# Antibody mutations at the surface of a phosphotyrosine phosphatase domain

The target was a phosphotyrosine protein phosphatase I domain-containing protein, possibly a single domain of it. The site spanned helices, strands and the C-terminal tail, and the binder was an antibody Fv. All structures and binding outcomes here came from computational prediction, and none was tested experimentally.

Target sequence: MIKGTRNQLGNVSNRFQTNTKRILAVCSAGLLRSPTTANVLHKEFGFNTRACGSCKEFALIPISEALILWADEIVFVNHDNWFDLDEEEQNLIRDSEITVRILDIPDEHCWGEPDLEKEILSQWKSNKAATNL

Starting Fv: VH: QVQLQESGAEVMKPGASVKISCKATGYKIAIRYLEWVKQRPGHGLEWIGEIITLLDETYYNEKFKGKATFTADTSSNTAYMQLSSLTSEDSAVYYCARSKSQALYWGQGTTLTVSS VL: DIELTQSPATLSVTPGDSVSLSCRASQSIDDYIHWYQQKSHESPRLLIKYDDELQSGIPSRFSGSGSGTDFTLSINSVETEDFGMYFCQQDFGRQNTFGGGTKLEIK

A model of the two together, with the target as the first chain:
């Protein structure tokens, strides 16, 4: 039996559980931008993806050490989402040499918006992964 | 300074098993990835798989499932690869390497010779 | 599995020549391609990661380019120390693969 945070317990329902590169998508609340990012990256590239929020007080599924440790690459939909992390989480990412990609997706899109998916793919292509933050 | 030190060359008979070690210095394997690579003359480099000690997970190239087994001992900062049921096809140089897939640091290689 | 096909298998050149080594992936791998050099009796050395990021300590005569499925390692004005094997490697998938290698040898 595995004990953990809400995200760890919800891992059983992760619909993107494939045997491919693990990517964690992060936005503020984890309700729109990061789930859309996770879905788009899975559909387009076949990645094993999860989504969460960086605002721990508001997020439905807040970022955690368990989610960070799971990831091969973390995609922050905005720079603010990286800066929302505390020093311990930022250091865990650096020390584990987890690849980071930061997009510039504003918090003004609606649910199911096709333009959000296109923007995510465009920003993914233009914002290369890095290990130095 | 990060260094990976592998165990010495081995001469083995067909059917035996061998365990190759890779001792890390300059970092802790408990929070890092280690991968293993096989190189036979004329066959280039073959990725065997990786151990992700942080997640207590192993991933193997399908070609090496059942052949290779990865373990790690975090107290001694040492990773191991065991090769079973040795054949002449297993004669090769084996490398351990560090970093996520884009291996920046490599061990010096362990030469395995399997002969009857 | 994602296969990487390197060509040519052997490239014979004179020091001072400029060369290009090809690596083709069996599917799109974005920029998840890395290049290694291996000299005789040595461990591989990482030259370039993520298609075009030259590693610290690697001479600027080395460069990478490409997109999606077709990638190239270029060496501008080959020096005698550059002879050896060159491998591409992908980590787009969870299971990494290497290309078969290109041997760069003196003519």
């Amino acid at each position: 039996m595995i004990k953990g945070t809400r995200n760890q317990l919800g891992n059983v329902s992760n619909r993107f559980q494939t045997n491919t590169k693990r990517i964690l998508a992060v936005c503020s609340a984890g309700l729109l931008r990061s789930p859309t990012t996770a879905n788009v990256l899975h559909k387009e590239f076949g990645f094993n993806t999860r989504a969460c929020g960086s605002c721990k007080e508001f997020a439905l599924i807040p970022i955690s050490e368990a989610l960070i440790l799971w990831a091969d690459e973390i995609v922050f939909v905005n720079h603010d989402n990286w800066f929302d992390l505390d020093e311990e989480e930022q250091n865990l990412i650096r020390d584990s040499e987890i690849t980071v990609r930061i997009l510039d997706i504003p918090d003004e899109h609606c649910w199911g918006e096709p333009d959000l998916e296109k923007e995510i793919l465009s920003q993914w292509k233009s914002n290369k992964a890095a290990t130095n933050l | 300074q990060v260094q990976l030190q592998e165990s010495g060359a081995e001469v083995m008979k067909p059917g035996a098993s061998v365990k190759i070690s890779c001792k890390a210095t300059g970092y802790k394997i408990a929070i890092r990835y280690l991968e293993w690579v096989k190189q036979r003359p004329g066959h280039g480099l073959e990725w065997i798989g990786e151990i992700i000690t942080l997640l207590d997970e192993t991933y193997y190239n399908e070609k090496f499932k059942g052949k290779a087994t990865f373990t790690a001992d975090t107290s001694s900062n040492t990773a191991y690869m065991q090769l079973s049921s040795l054949t002449s096809e297993d004669s090769a140089v084996y490398y351990c390497a560090r970093s996520k897939s884009q291996a920046l640091y490599w061990g010096q290689g362990t030469t395995l010779t399997v002969s009857s | 599995d994602i296969e990487l096909t390197q060509s040519p298998a052997t490239l014979s050149v004179t020091p001072g020549d400029s060369v290009s080594l090809s690596c083709r992936a069996s599917q799109s791998i974005d920029d998840y391609i890395h290049w290694y050099q291996q000299k005789s009796h040595e461990s591989p050395r990482l030259l370039i990661k993520y298609d075009d990021e030259l590693q610290s300590g690697i001479p600027s005569r080395f460069s990478g380019s490409g997109s999606g499925t077709d990638f190239t390692l270029s060496i501008n004005s080959v020096e005698t120390e550059d002879f050896g094997m060159y491998f591409c490697q992908q980590d787009f998938g969870r299971q990494n693969t290497f290309g078969g290698g290109t041997k760069l040898e003196i003519k």

Residues are numbered sequentially along each chain, without an antibody numbering scheme. Antibody residues are called heavy-chain or light-chain, and other contact partners belong to the target. Each variant was built on and compared with the template, the best design up to that point.

## Contacts around L69, K21 and F45

The first variant, heavy-chain Y33→R, L54→Y and L55→F, ranked far higher than the starting design and became the template. Where heavy-chain Y33 had only grazed the target, arginine formed a salt bridge with D72 and a hydrogen bond to the W70 backbone, despite lying near positive R22. In CDR-H2, the leucines had covered only L69 and W70. The tyrosine also reached A66 and hydrogen-bonded to E65, while the phenylalanine extended to R6, L9 and A66. Charge pairing and broader packing probably outweighed the lost heavy-chain contacts from S99 to E97 and K100 to D72.

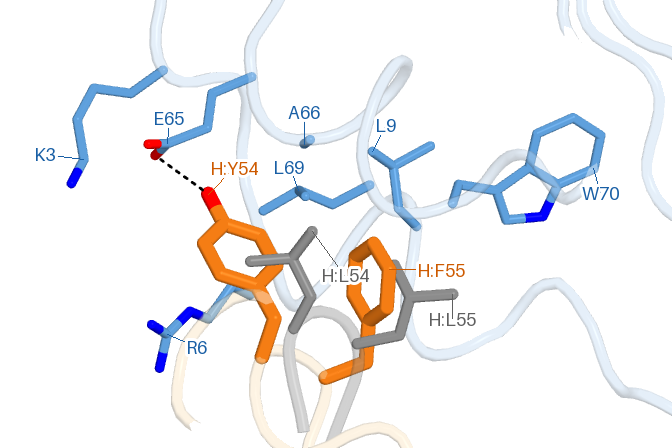
Heavy-chain L54→Y and L55→F near target E65, A66, L69 and W70, with the old binder laid onto the new pose (old side chains gray, new ones orange, target blue). Each close-up shows one of several predicted models, with close polar atoms joined by dashes; the text counts only contacts that most of the models share.

Light-chain Y32→Q, F92→Y and R94→Y were together strongly disfavored by the calculation. The CDR-L1 tyrosine had packed against K21 and F47 and hydrogen-bonded to E73 and R101, whereas glutamine bonded only to K21. The new CDR-L3 tyrosines preserved packing on F45, F47 and T20, making light-chain position 32 the likeliest source of the loss.

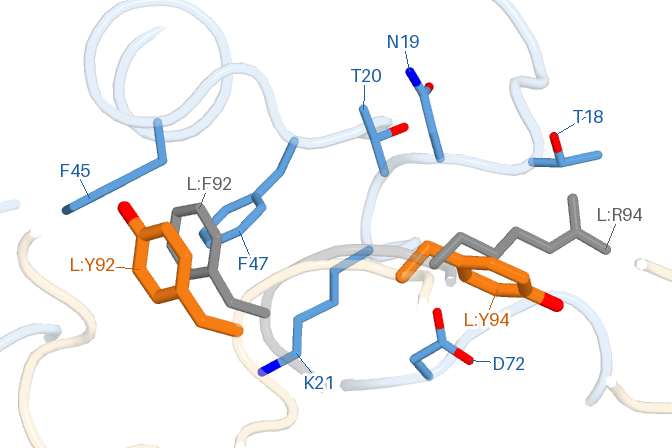
Light-chain R94→Y and F92→Y beside target N19, T20, F45 and F47.

Heavy-chain Y59→K and Y105→F, with light-chain D30→Y, left the ranking about level, and the template stayed. The lysine hydrogen-bonded to the N19 backbone but lost the old ring's packing there, and heavy-chain position 105 made no lasting contact either way. The light-chain tyrosine kept F45 and traded a hydrogen bond to W124 for packing on K125.

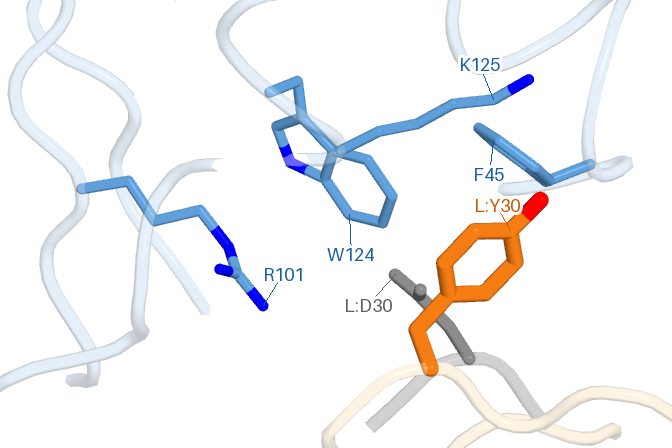
Light-chain D30→Y near target F45, W124 and K125.

Heavy-chain F55→G with E57→T was predicted to be harmful. Glycine gave up the ring's packing across R6, L9, A66, L69 and W70. Threonine merely brushed R6 and could not replace the glutamate's salt bridge with R22. Either loss could have lowered the rank.

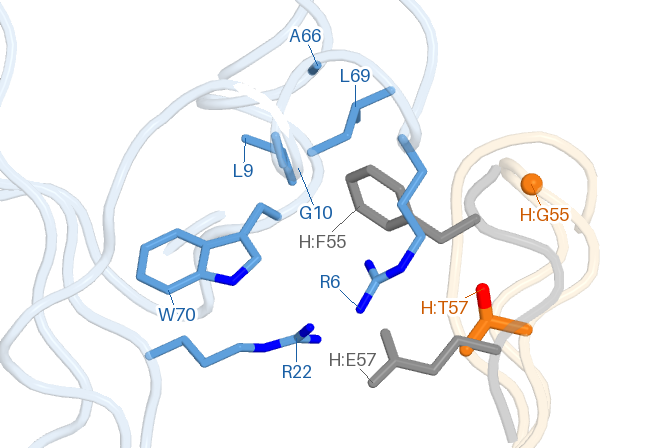
Heavy-chain F55→G and E57→T facing target R6, L9, R22, L69 and W70.

The variant combining heavy-chain R33→F and light-chain F92→I ranked far lower. It could not be placed reliably on the target, so its contacts were unknown. Phenylalanine could not have reproduced the arginine's salt bridge with D72, and isoleucine removed the ring that had rested on F45 and F47.

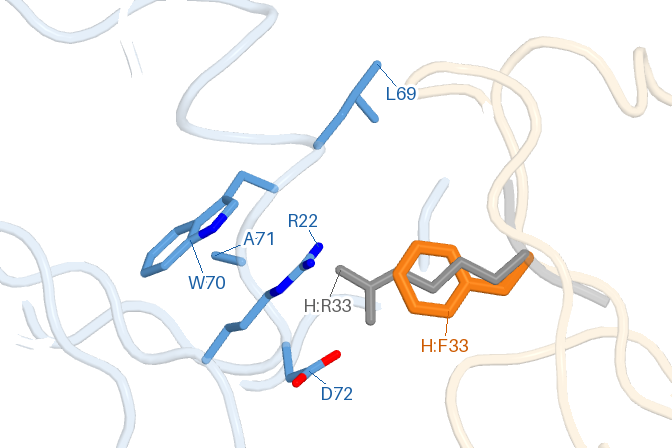
Heavy-chain R33→F, with target R22, W70 and D72.

## The flanks at K128 and D95

Light-chain D31→G and D52→W were predicted to be harmless, though they did not displace the template. Glycine dropped a contact with K128, and tryptophan replaced a salt bridge to that lysine with packing. Charge pairing with this tail residue therefore appeared dispensable.

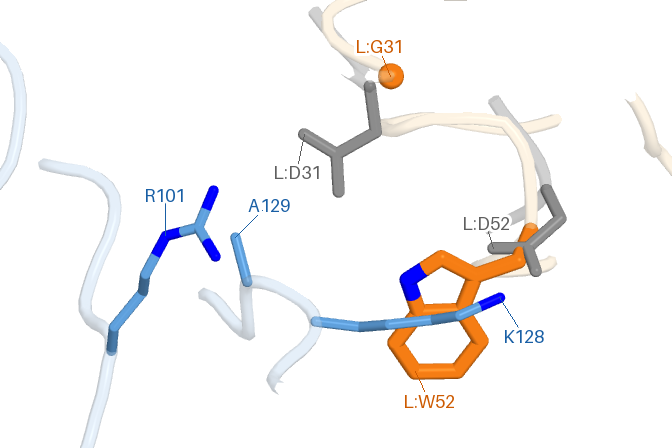
Light-chain D52→W and D31→G near target R101, K128 and A129.

The calculation favored heavy-chain R32→K with light-chain D30→Y, and both were carried forward. The CDR-H1 lysine retained the arginine's hydrogen bond to the D95 backbone and its packing on S96. The tyrosine lay across F45, W124 and K125, a largely aromatic surface that plausibly suited a ring better than a carboxylate. Since the same tyrosine had appeared in a neutral variant, it could not be given sole credit.

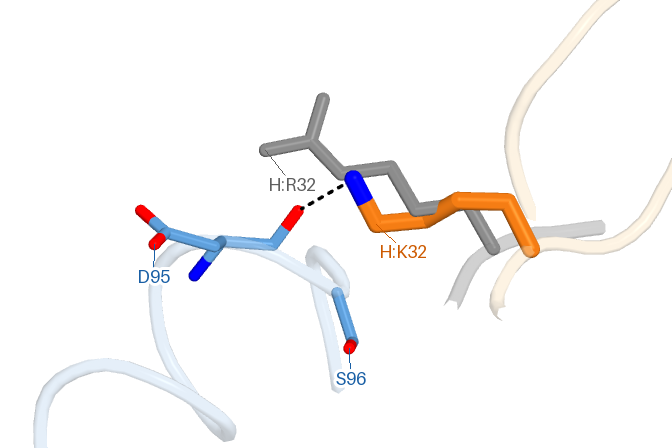
Heavy-chain R32→K beside target D95 and S96.

## The light chain beside K21 and R101

Heavy-chain K100→R, combined with light-chain D31→E and Y32→S, ranked far below the new template. Arginine gained a salt bridge with D72, and glutamate preserved the one with R101. Serine, however, scarcely reached K21, abandoning the tyrosine's packing on K21, R101 and W124 and its hydrogen bonds to E73 and R101. Light-chain D91 also lost its hold on K21, suggesting that the disturbance had spread.

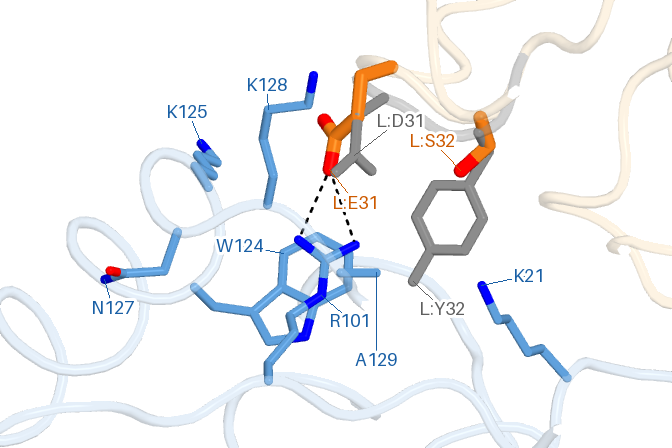
Light-chain Y32→S and D31→E near target K21, R101 and W124.

Heavy-chain Q102→Y with light-chain Y32→F was also predicted to be very harmful. The heavy-chain mutation removed only a marginal contact with T99. Phenylalanine kept the light-chain tyrosine's packing but lost its hydrogen bonds to E73 and R101. This pointed to the hydroxyl as important, although the mutation was not tested alone.

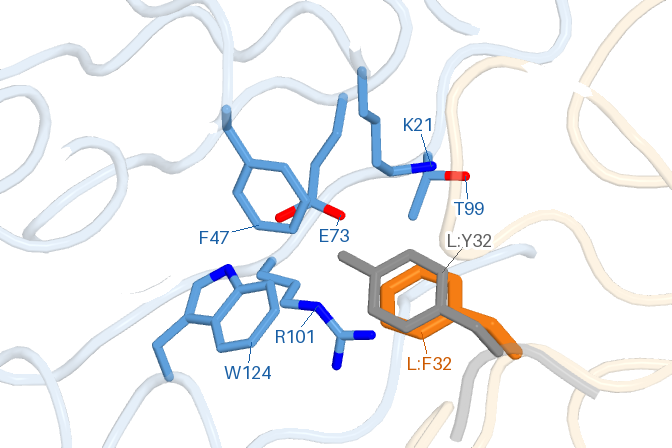
Light-chain Y32→F among target K21, E73, R101 and W124.

A steep fall in rank followed light-chain Y30→D, Y32→W and Y50→P, and no dependable pose emerged. The mutations removed the ring lying on F45, W124 and K125, the hydroxyl bonded to E73 and R101, and a CDR-L2 tyrosine contacting T99 and A129. Their separate costs could not be resolved.

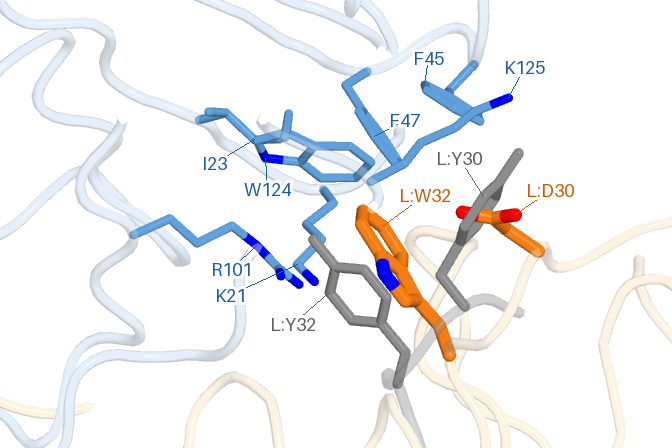
Light-chain Y32→W and Y30→D, with target K21, F45, R101 and W124.

The calculation strongly disfavored light-chain Y32→F paired with D52→Q. The predicted complex was too uncertain to interpret. Because the aspartate had hardly touched K128, and tryptophan had been tolerated in its place, suspicion again fell on the missing hydroxyl.

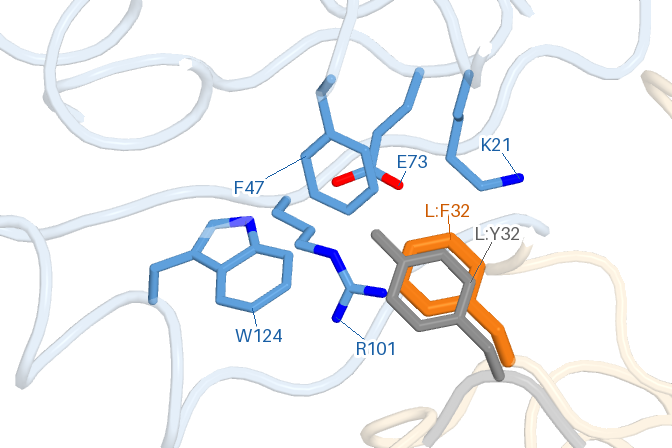
Light-chain Y32→F near target K21, E73, R101 and W124, with the variant laid onto the earlier design's pose.

## Contacts around D72, N19 and the neighboring aromatics

Heavy-chain R33→Q with light-chain F92→Y and R94→K ranked lower. Neutral glutamine lost the salt bridge with D72 and the hydrogen bond to the W70 backbone, and heavy-chain bonds to D95, E65 and R22 disappeared as well. The light-chain tyrosine kept F47 and gained backbone bonds with K21 and F45, while the lysine shifted from T20 to N19. These gains apparently did not compensate.

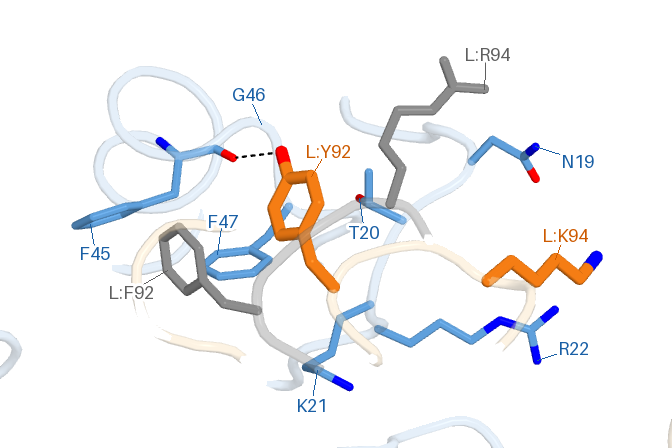
Light-chain F92→Y and R94→K along target N19, T20, K21, F45 and F47.

Heavy-chain Y59→I and Y105→G, with light-chain Y30→W, made little difference to the prediction and were not retained. Isoleucine gave up contacts with N19 and R22, and heavy-chain position 105 remained out of contact. Tryptophan packed on F45 and K125 but not W124, so this edge seemed to accept either ring.

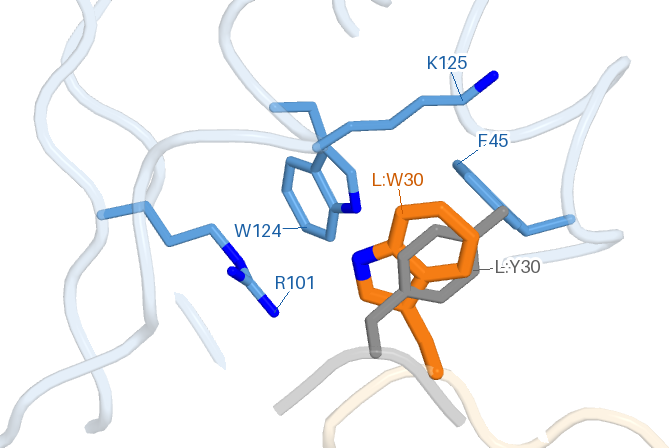
Light-chain Y30→W near target F45, W124 and K125.

Heavy-chain Y54→F and K100→R, together with light-chain Y32→N, ranked much lower. Phenylalanine held L69 but lost the A66 packing and the E65 hydrogen bond, and the arginine settled against L69 instead of D72. Asparagine bonded to R101 without the old ring's packing or its link to E73, and light-chain D91 lost its salt bridge with K21. A small polar group seemed a poor substitute for the light-chain tyrosine, although the heavy-chain changes may have contributed.

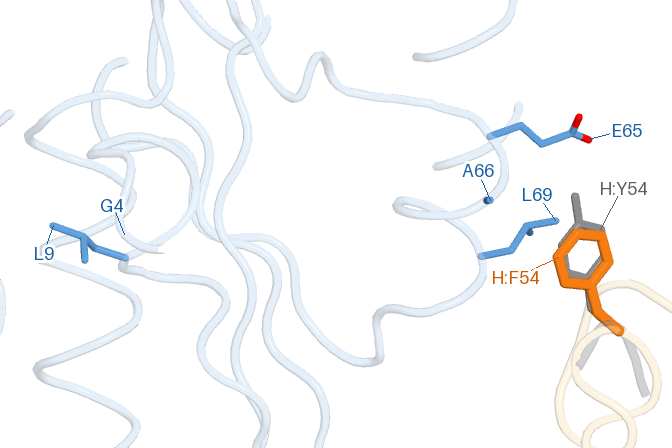
Heavy-chain Y54→F beside target E65, A66 and L69.

Light-chain Y32→W, D52→F and R94→N were predicted to be severely harmful, leaving the binder's placement uncertain. The replaced aspartate and arginine had only grazed K128 and packed on T20, respectively. Tryptophan is bulkier than tyrosine and lacks its hydroxyl, so it may have fitted poorly among K21, E73, R101 and W124.

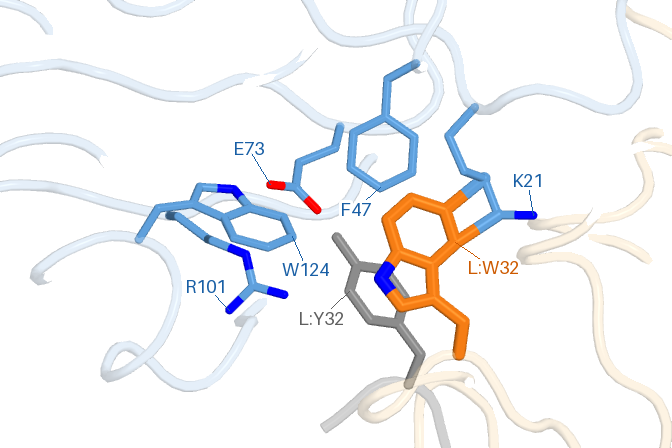
Light-chain Y32→W, with target K21, E73, R101 and W124.

Heavy-chain K100→R and L104→A, with light-chain G93→S, were predicted to be helpful, and this variant became the template. The CDR-H3 lysine had barely reached D72, whereas arginine packed against it, formed a salt bridge and hydrogen-bonded to the S96 backbone. The other mutated positions had no persistent target contact before or after, though indirect effects remained possible. Both earlier variants with this arginine had also replaced light-chain Y32, which may have masked a benefit.

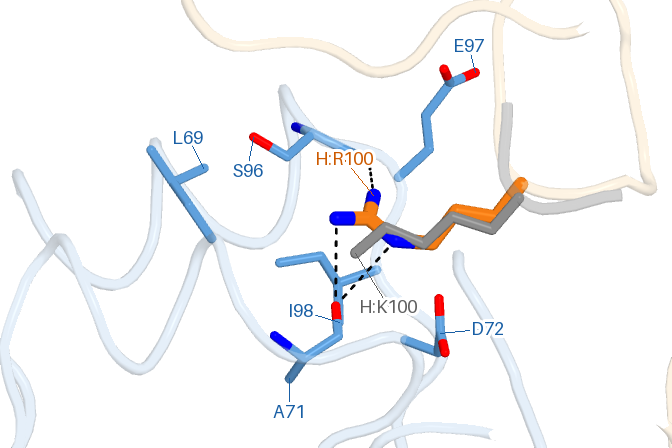
Heavy-chain K100→R near target D72 and S96.

Heavy-chain D56→G with light-chain R94→L was disfavored by the calculation. Glycine removed a salt bridge with R6, and nearby heavy-chain Y54 lost its contacts with T5 and E65. Leucine kept the packing on T20 but lost the hydrogen bond to N19. Removing the positive charge near R22 was apparently insufficient to offset these losses.

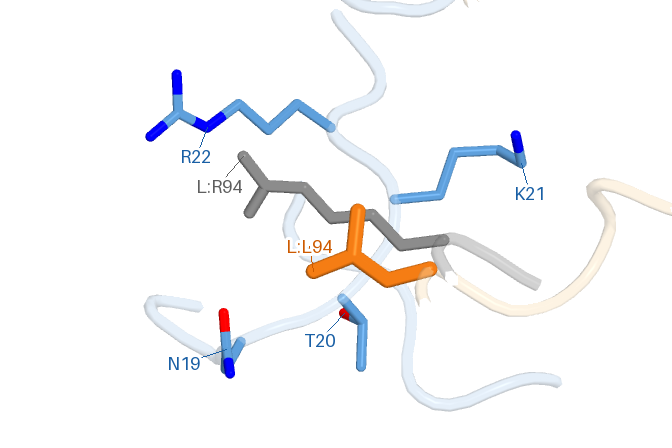
Light-chain R94→L beside target N19, T20 and R22.

## What the target favors

The best design ranked far above the start and had a confidently predicted interface. It carried heavy-chain R32→K, Y33→R, L54→Y, L55→F, K100→R and L104→A, and light-chain D30→Y and G93→S.

Final Fv: VH: QVQLQESGAEVMKPGASVKISCKATGYKIAIKRLEWVKQRPGHGLEWIGEIITYFDETYYNEKFKGKATFTADTSSNTAYMQLSSLTSEDSAVYYCARSRSQAAYWGQGTTLTVSS VL: DIELTQSPATLSVTPGDSVSLSCRASQSIYDYIHWYQQKSHESPRLLIKYDDELQSGIPSRFSGSGSGTDFTLSINSVETEDFGMYFCQQDFSRQNTFGGGTKLEIK

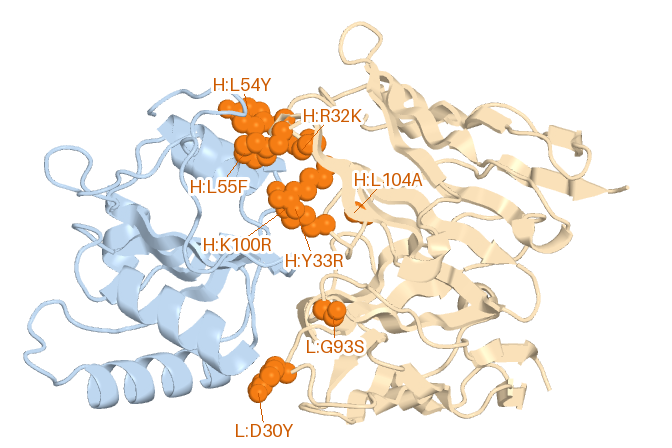
The whole final complex, with the target pale blue, the binder pale orange and side chains that differ from the start as orange spheres.

The predictions most consistently favored tyrosine at light-chain position 32, with its ring against K21, R101 and W124 and its hydroxyl bonded to E73 and R101. Every variant replacing it ranked far lower, although each carried other mutations. Around it, the preferred design placed light-chain Y30 and F92 on the aromatic surface of F45, F47 and W124, Y50 against T99, and D91 against K21.

On the heavy chain, the predictions favored aromatic rings at positions 54 and 55 over the L69 helix, with a hydroxyl reaching E65. They also favored arginines at 33 and 100 around D72, and acidic residues at 56 and 57 facing R6 and R22. Heavy-chain positions 59 and 105 and light-chain positions 31 and 52 appeared more permissive. The changes to avoid, on these predictions, were replacing light-chain Y32, even with another aromatic residue, neutralizing heavy-chain R33, and stripping the packing and charged side chains from CDR-H2 positions 55 to 57.